The site considered here, on the molecular chaperone Tir from Desulfomicrobiaceae, sets acidic side chains beside nonpolar patches and exposed backbone across strands and loops. A binder has to cover this mixed surface while replacing the hydrogen bonds that its polar groups would otherwise make with water.

Target sequence: MSTALQQYVEDIERVLPRVVSEWELLGDVTEEGAVWGFDIEEDDVSGFVVLESNVGTYDVPTVSVSLSLGPVSEADREDLLDMLAISAQLLDACMTITPPIGEEGEEYFLIQTKFLAKDFSEARILSAIKSLVAQLDMFFGAQ

Starting minibinder: MKKELTEEEREEIRKAYREVIAELREERAKAKTKKERRKVRRKRMRADYLYAYAMNGGSVPFFFS

The predicted pose of the binder on its target:
Amino acid sequence: MSTALQQYVEDIERVLPRVVSEWELLGDVTEEGAVWGFDIEEDDVSGFVVLESNVGTYDVPTVSVSLSLGPVSEADREDLLDMLAISAQLLDACMTITPPIGEEGEEYFLIQTKFLAKDFSEARILSAIKSLVAQLDMFFGAQ
Amino acid sequence: MKKELTEEEREEIRKAYREVIAELREERAKAKTKKERRKVRRKRMRADYLYAYAMNGGSVPFFFS
């Protein structure tokens, strides 16, 4: 595990309790990164912070912040088209899905922002979380 | 690092996961509000992630971010 990756992990774990209600490391920290689950009680949302050591062909660590939505399997074609349309309207964020997870390979919708790990700070992640919550409420709060 | 799993280890992961899912199914049946149902769904999603993590030999799925 790189010294730089371990430093990012320490920074994230120092900051999370200041910006979310509850959090937990999901699994272990590896050379590939780490995943934290979190809840924000006041906003009734949950999500993930993901540190990835690289993305695709890029050899650059990234941090993503996501709020979770429902399972893709419950969506019909019109729901999927709506998600794409909403994604186009988001500021500094997109709609995406998790990889297949669980025994049945379920995929879940996420509203997500991503930035370079070197840009991580308490201010950056707090701004990201607040923006995602506001946008989630804007597009899905009437439902 | 990704770890190779024995079939015995895979069965232990399946058993633990299925016990959690059974508990969540019971919790879902008792849920009376949308908020309570959302909380069960969130717990299910984390359980699903941990299953994928464990079955992948203790490694972060690349597609998650």
């Amino acid at each position: 595990m790189s010294t730089a990756l371990q430093q990012y992990v320490e920074d994230i774990e120092r900051v999370l309790p200041r910006v979310v209600s509850e959090w937990e490391l999901l699994g272990d920290v590896t050379e590939e990164g780490a995943v934290w689950g979190f809840d924000i009680e006041e906003d009734d949302v949950s999500g993930f912070v993901v540190l990835e050591s690289n993305v695709g062909t890029y050899d650059v660590p990234t941090v993503s912040v996501s709020l979770s939505l429902g399972p893709v399997s419950e969506a019909d074609r019109e729901d999927l088209l709506d998600m794409l349309a909403i994604s186009a309207q988001l500021l500094d964020a997109c709609m995406t899905i998790t990889p297949p997870i669980g025994e049945e390979g379920e995929e879940y919708f996420l509203i997500q922002t991503k930035f370079l790990a070197k840009d991580f700070s308490e201010a950056r992640i707090l701004s990201a979380i607040k923006s995602l919550v506001a946008q989630l409420d804007m597009f899905f709060g009437a439902q | 690092m990704k770890k190779e799993l024995t079939e015995e280890e895979r069965e232990e992961i399946r058993k633990a996961y299925r016990e959690v899912i059974a508990e969540l199914r019971e919790e879902r049946a008792k849920a009376k509000t949308k908020k309570e149902r959302r909380k069960v769904r969130r717990k299910r999603m984390r359980a699903d992630y941990l299953y994928a993590y464990a079955m992948n030999g203790g490694s972060v799925p690349f597609f998650f971010s």

All structures and effects described are computed, and none is measured by experiment. Each candidate is compared with the reference, the best design so far, and its changes are carried forward only where stated. Changes always refer to binder residues.

## Candidate 1

Predicted affinity after R42I and D48S stands far below that of the reference. In helix 2, R42 forms a salt bridge with target D44, while D48 hydrogen-bonds to target G102 and Y108. The candidate cannot be placed reliably, and neither change can be singled out.

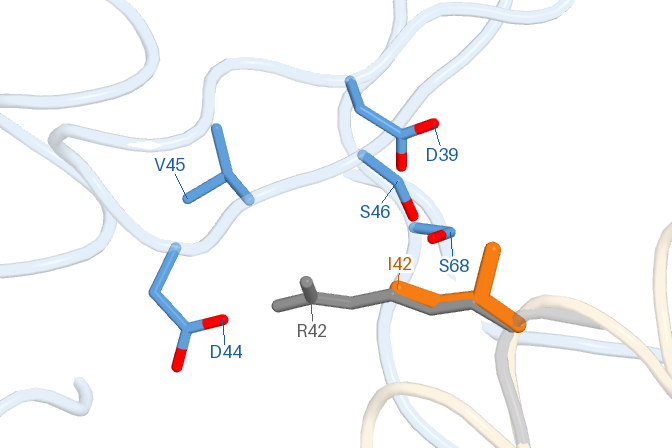
R42I near target D44, V45 and S46, with the variant overlaid on the earlier pose (old side chain gray, new orange, target residues blue). Throughout, dashed lines are the polar contacts of just the one model drawn; the discussion ignores those that don't recur across predictions.

## Candidate 2

For K39H and F63V, the model expects binding to hold. Position 39 in helix 2 gives up its salt bridge to target E41, and the smaller loop residue 63 only grazes target P99. Both original contacts appear dispensable.

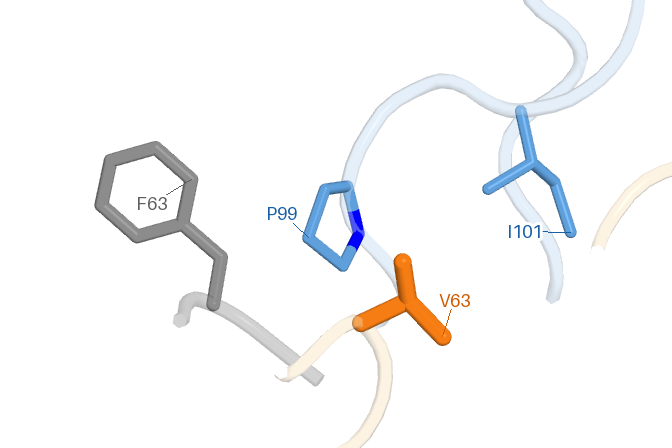
F63V near target P99 and I101, with the old binder overlaid on the new pose.

## Candidate 3

For this binder, F64L is predicted to hinder binding severely. F64, in the terminal loop, rests against target F48, V50 and T98. With leucine no dependable pose emerges, suggesting that this design relies on the ring to seat its loop.

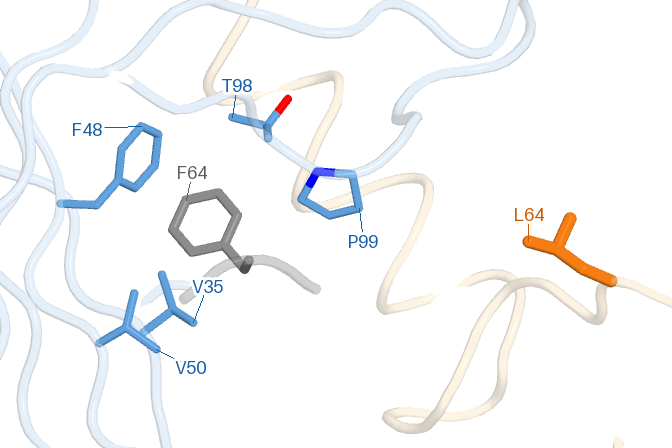
F64L near target F48, V50 and T98, with the variant overlaid on the earlier pose.

## Candidate 4

With R18Q, V60I and F62W included, the binder is predicted to track the reference closely. In helix 1, a hydrogen bond replaces the salt bridge to target E103. In the loop, I60 keeps its contacts and W62 spreads over target F48, V50, T98, P99 and L110, without net benefit.

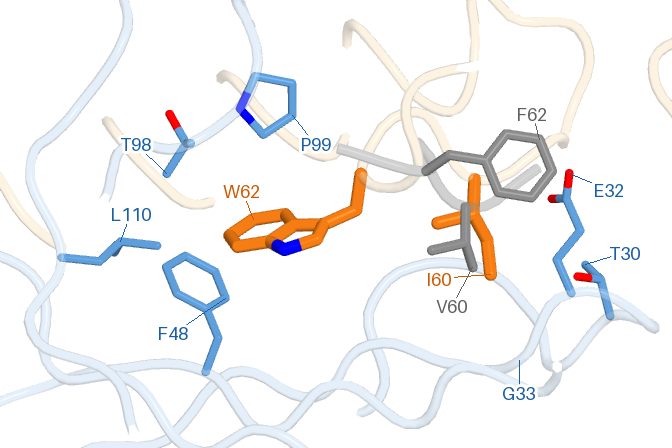
V60I and F62W near target E32, G33, F48, T98 and P99.

## Candidate 5

If R18Q, D48E and V60E were made, binding would probably be compromised. Q18 again hydrogen-bonds to target E103, and E48 preserves the aspartate's contacts. E60 leaves target G33 and A34 and lies near E32; repulsion there is plausible, though untested alone.

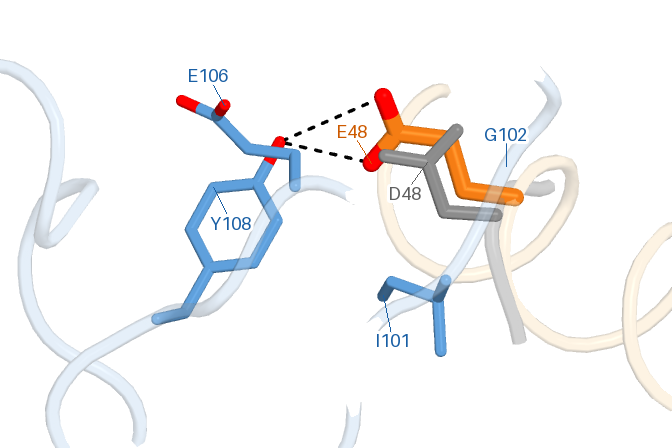
D48E near target I101, G102 and Y108.

## Candidate 6

The A52T variant is predicted to bind the target better. Threonine in helix 2 keeps alanine's contact with target I101 and adds a hydrogen bond to the G102 backbone. Its small, partly polar side chain seems well matched to this loop. A52T is carried into the reference.

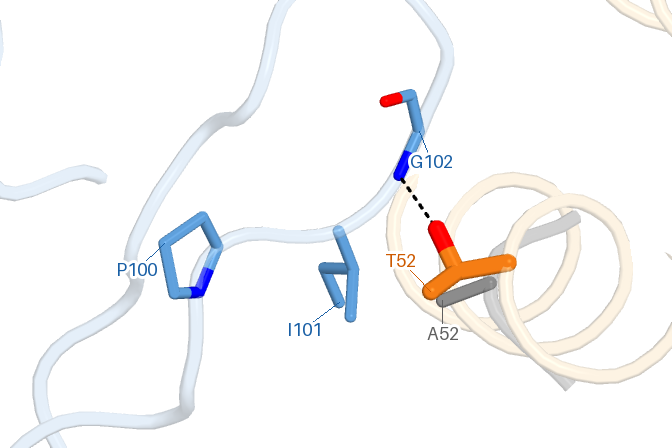
A52T near target P100, I101 and G102.

## Candidate 7

Computed affinity after V60W stands level with that of the reference. V60 now only brushes target P99, whereas tryptophan lies against it. The added nonpolar contact brings no evident gain.

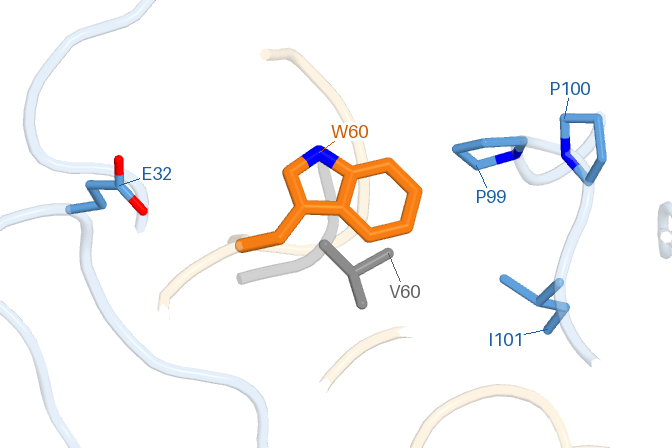
V60W near target E32, P99 and I101.

## Candidate 8

For R18P, the model expects binding to fall. Proline loses the salt bridge to target E103, and neighboring binder Y17 leaves target G102. Unlike glutamine, proline cannot donate a hydrogen bond, and it may also distort helix 1.

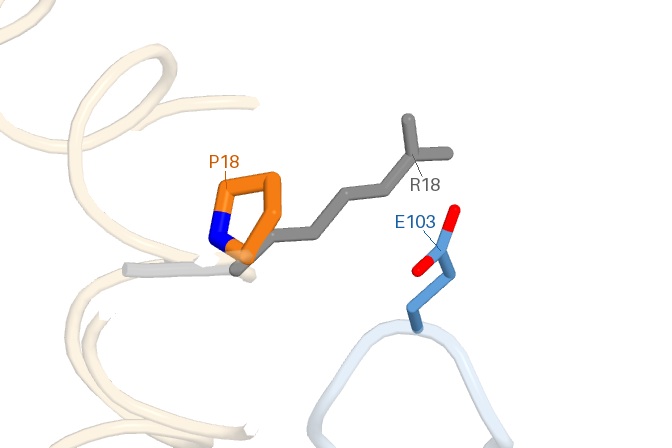
R18P near target E103.

## Candidate 9

Together, R18Q, K39I and L50P are predicted to hinder binding greatly. Q18 still reaches target E103, I39 loses the bridge to E41, and P50 largely withdraws from L26. Substitutions at 18 and 39 are tolerated in earlier candidates, so proline within helix 2 is the likeliest cause.

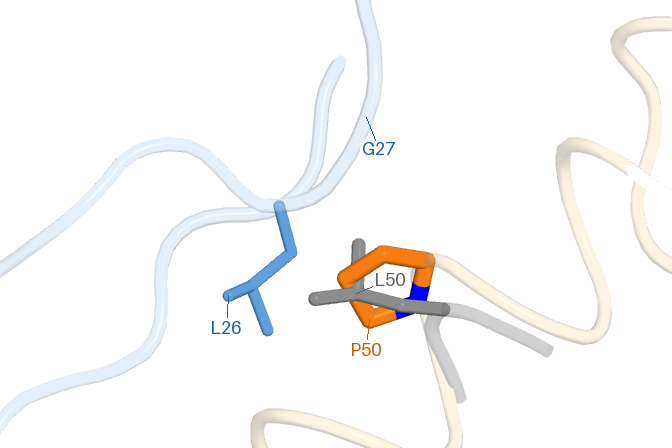
L50P near target L26 and G27.

## Candidate 10

With M45L, Y49W and L50Y included, the binder is expected to underperform the reference. Along helix 2, L45 exchanges target S68 for I101, W49 adds F48 and I101, and Y50 hydrogen-bonds to E24. These more extensive contacts do not explain the decline.

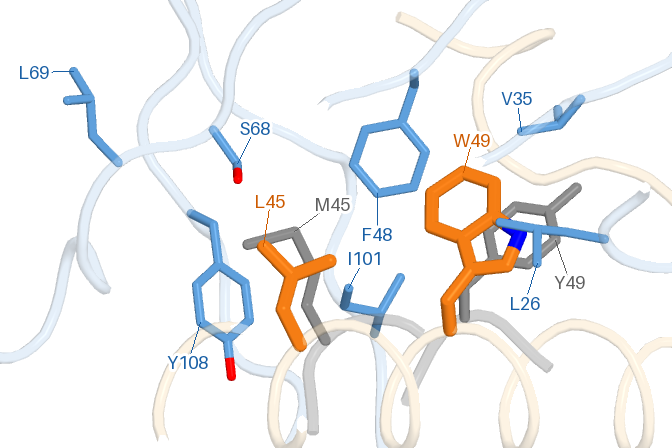
M45L and Y49W near target L26, V35, F48, I101 and Y108.

## Candidate 11

If R42Y, R46K and V60W were made, binding would probably be improved. R42, by now touching only target S46, gives way to a tyrosine that covers G37, F38, D39, S46 and F48 and hydrogen-bonds to the G37 and F38 backbone. K46 keeps the bridge to target E24 but cedes G37, F38 and D39, while W60 meets P99.

V60W is neutral alone, which points to the helix 2 pair; the shorter lysine may leave room for the ring. All three changes enter the reference.

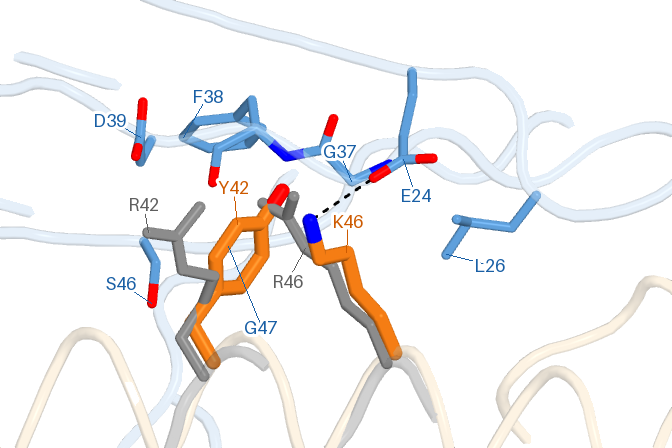
R42Y and R46K near target E24, L26, G37, F38 and D39.

## Candidate 12

The F64L variant is now predicted to bind about as well as the reference. Residue 64 shifts from target T98 and L110 to V50 and E52. The contrast with candidate 3 suggests that the intervening changes have reduced reliance on this ring.

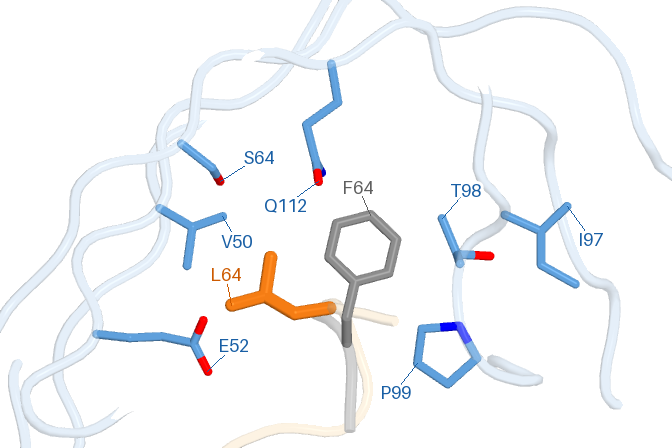
F64L near target V50, E52 and T98.

## Candidate 13

Modelled affinity after K34R stands level with that of the reference. K34 in helix 2 has no lasting partner, whereas arginine hydrogen-bonds to the backbone of target A142 and Q143. Bonds to an exposed chain end may be worth little.

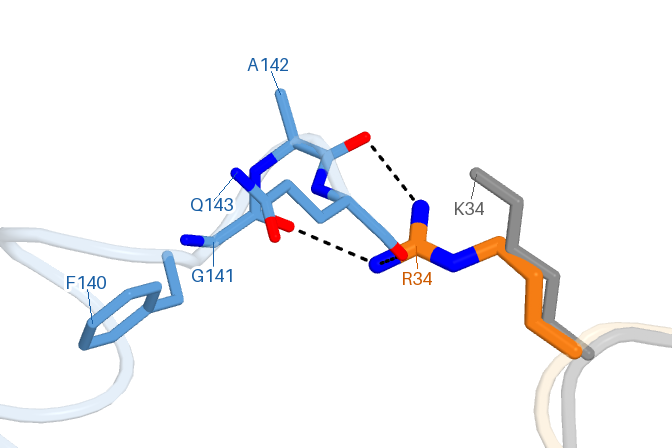
K34R near target A142 and Q143.

## Candidate 14

For K39A, the model expects binding to hold. Alanine removes the salt bridges to target D39 and E41. As candidate 2 suggests, pairing at this position matters little, perhaps because water competes well for these charges.

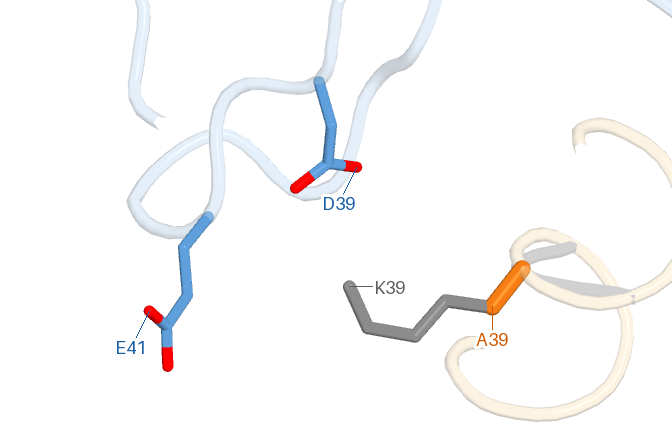
K39A near target D39 and E41.

## Candidate 15

Y42I is predicted to hinder binding sharply. Isoleucine touches target E24, F38 and D39 but loses S46, F48 and the backbone hydrogen bonds; binder R41 also loses its bonds to target S68 and L69. Nonpolar bulk alone seems a poor substitute for a ring bearing a hydroxyl.

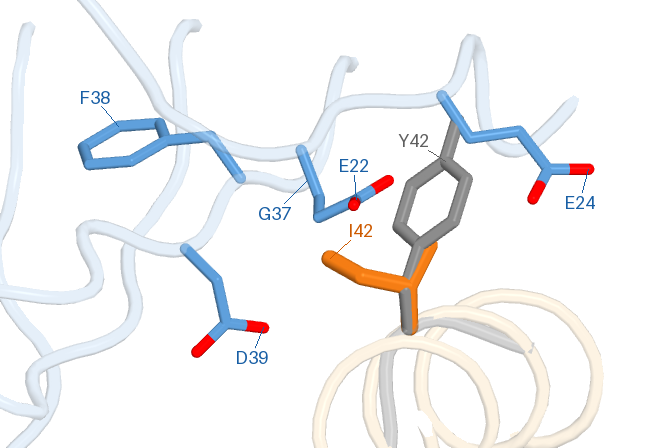
Y42I near target E24, G37, F38 and D39, with the old binder overlaid on the new pose.

## Candidate 16

With T52M and F64Y included, the binder is expected to fall far short of the reference. It adopts a different pose, with M52 against target L69 and Y108, and Y64 against I101. The threonine's bond to target G102 disappears, but either change could drive the rearrangement.

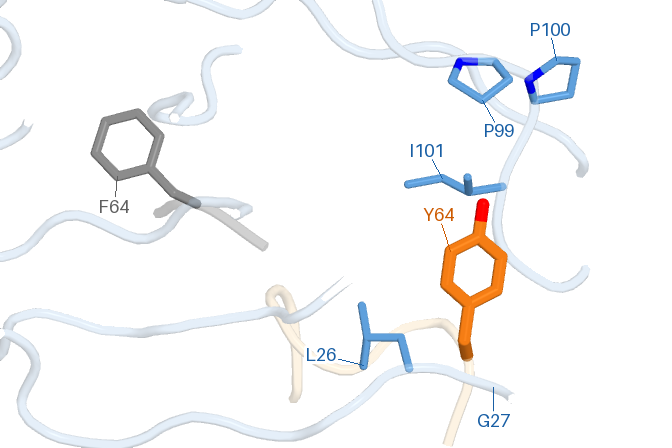
F64Y near target L26, P99 and I101, with the old binder overlaid on the new pose.

## Candidate 17

If K46E were made, binding would probably be weakened. Contact with target L26 survives, but the salt bridge to E24 becomes a close approach of two acids. Repulsion is the natural reading.

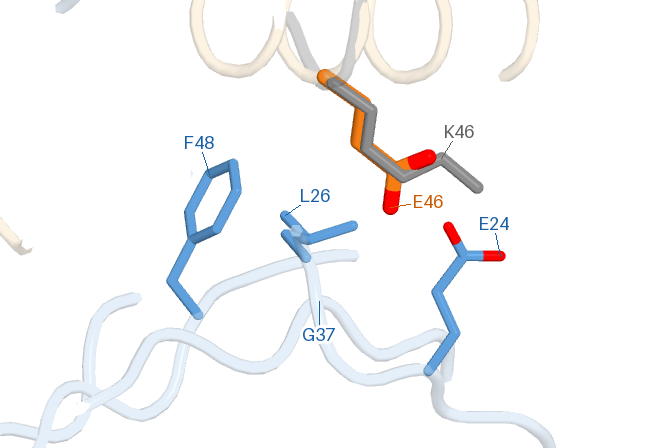
K46E near target E24 and L26.

## Candidate 18

The S59K variant is predicted to bind about the same. Serine and lysine alike only skim target E32 from the loop, so no firm ion pair forms. Binder R38 gains bonds to target D39, D44 and V45, to no net effect.

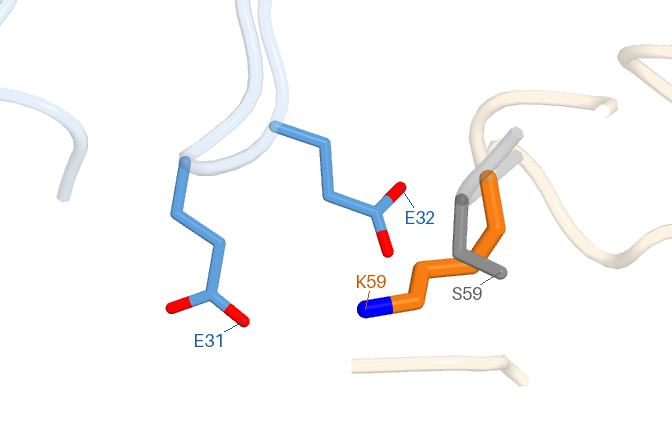
S59K near target E31 and E32.

## Candidate 19

Predicted affinity after K43E and F64L stands above that of the reference. L64 trades target T98 and L110 for a backbone hydrogen bond to E52. Position 43 has no steady target contact before or after, and the bonds gained by binder R38 also appear in candidate 18, so contacts leave the gain unexplained.

F64L alone is neutral on this reference, which implicates K43E or the combination. Glutamate may stabilize the strongly basic helix 2. Both changes are kept.

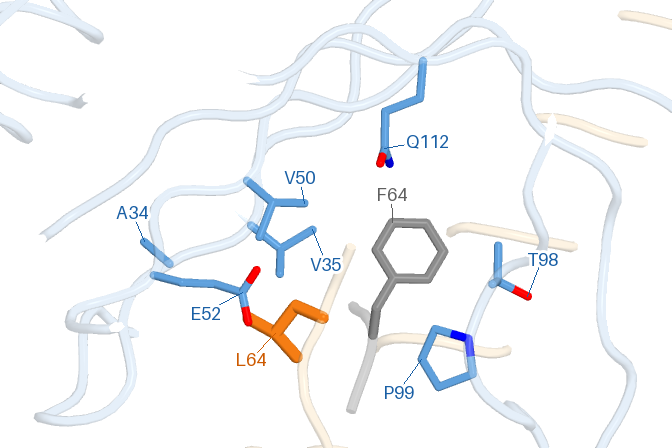
F64L near target V50, E52 and T98.

## What the predictions favor

Candidate 19 is the best design overall, carrying R42Y, K43E, R46K, T52 in place of alanine, V60W and F64L. It has a confidently modelled interface and is predicted to bind far better than the starting design.

Final sequence: MKKELTEEEREEIRKAYREVIAELREERAKAKTKKERRKVRYERMKADYLYTYAMNGGSWPFFLS

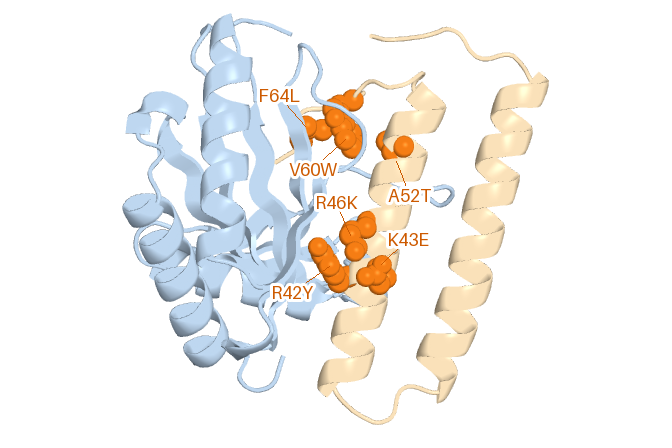
The final complex, with the target pale blue, the binder pale orange and side chains that differ from the start as orange spheres.

The predictions favor an interface carried by helix 2. Binder position 42 suits tyrosine, which covers the strands around target G37 and F48 and bonds to their backbone. Position 46 suits a positive charge facing target E24, and position 52 a small hydroxyl-bearing residue beside target G102. Binder M45, D48, Y49 and L50 are best retained around target F48, Y108, I101 and L26, although they are varied only in combinations. In helix 1, position 18 appears to need a hydrogen-bond donor for target E103.

Binder positions 34, 39 and 59 tolerate the substitutions tried, and extra aromatic bulk in the loop offers no clear gain by itself. Position 64 accepts leucine only in the later designs. The predictions disfavor proline at 18 and probably 50, isoleucine at 42, and an acid at 46 or possibly 60.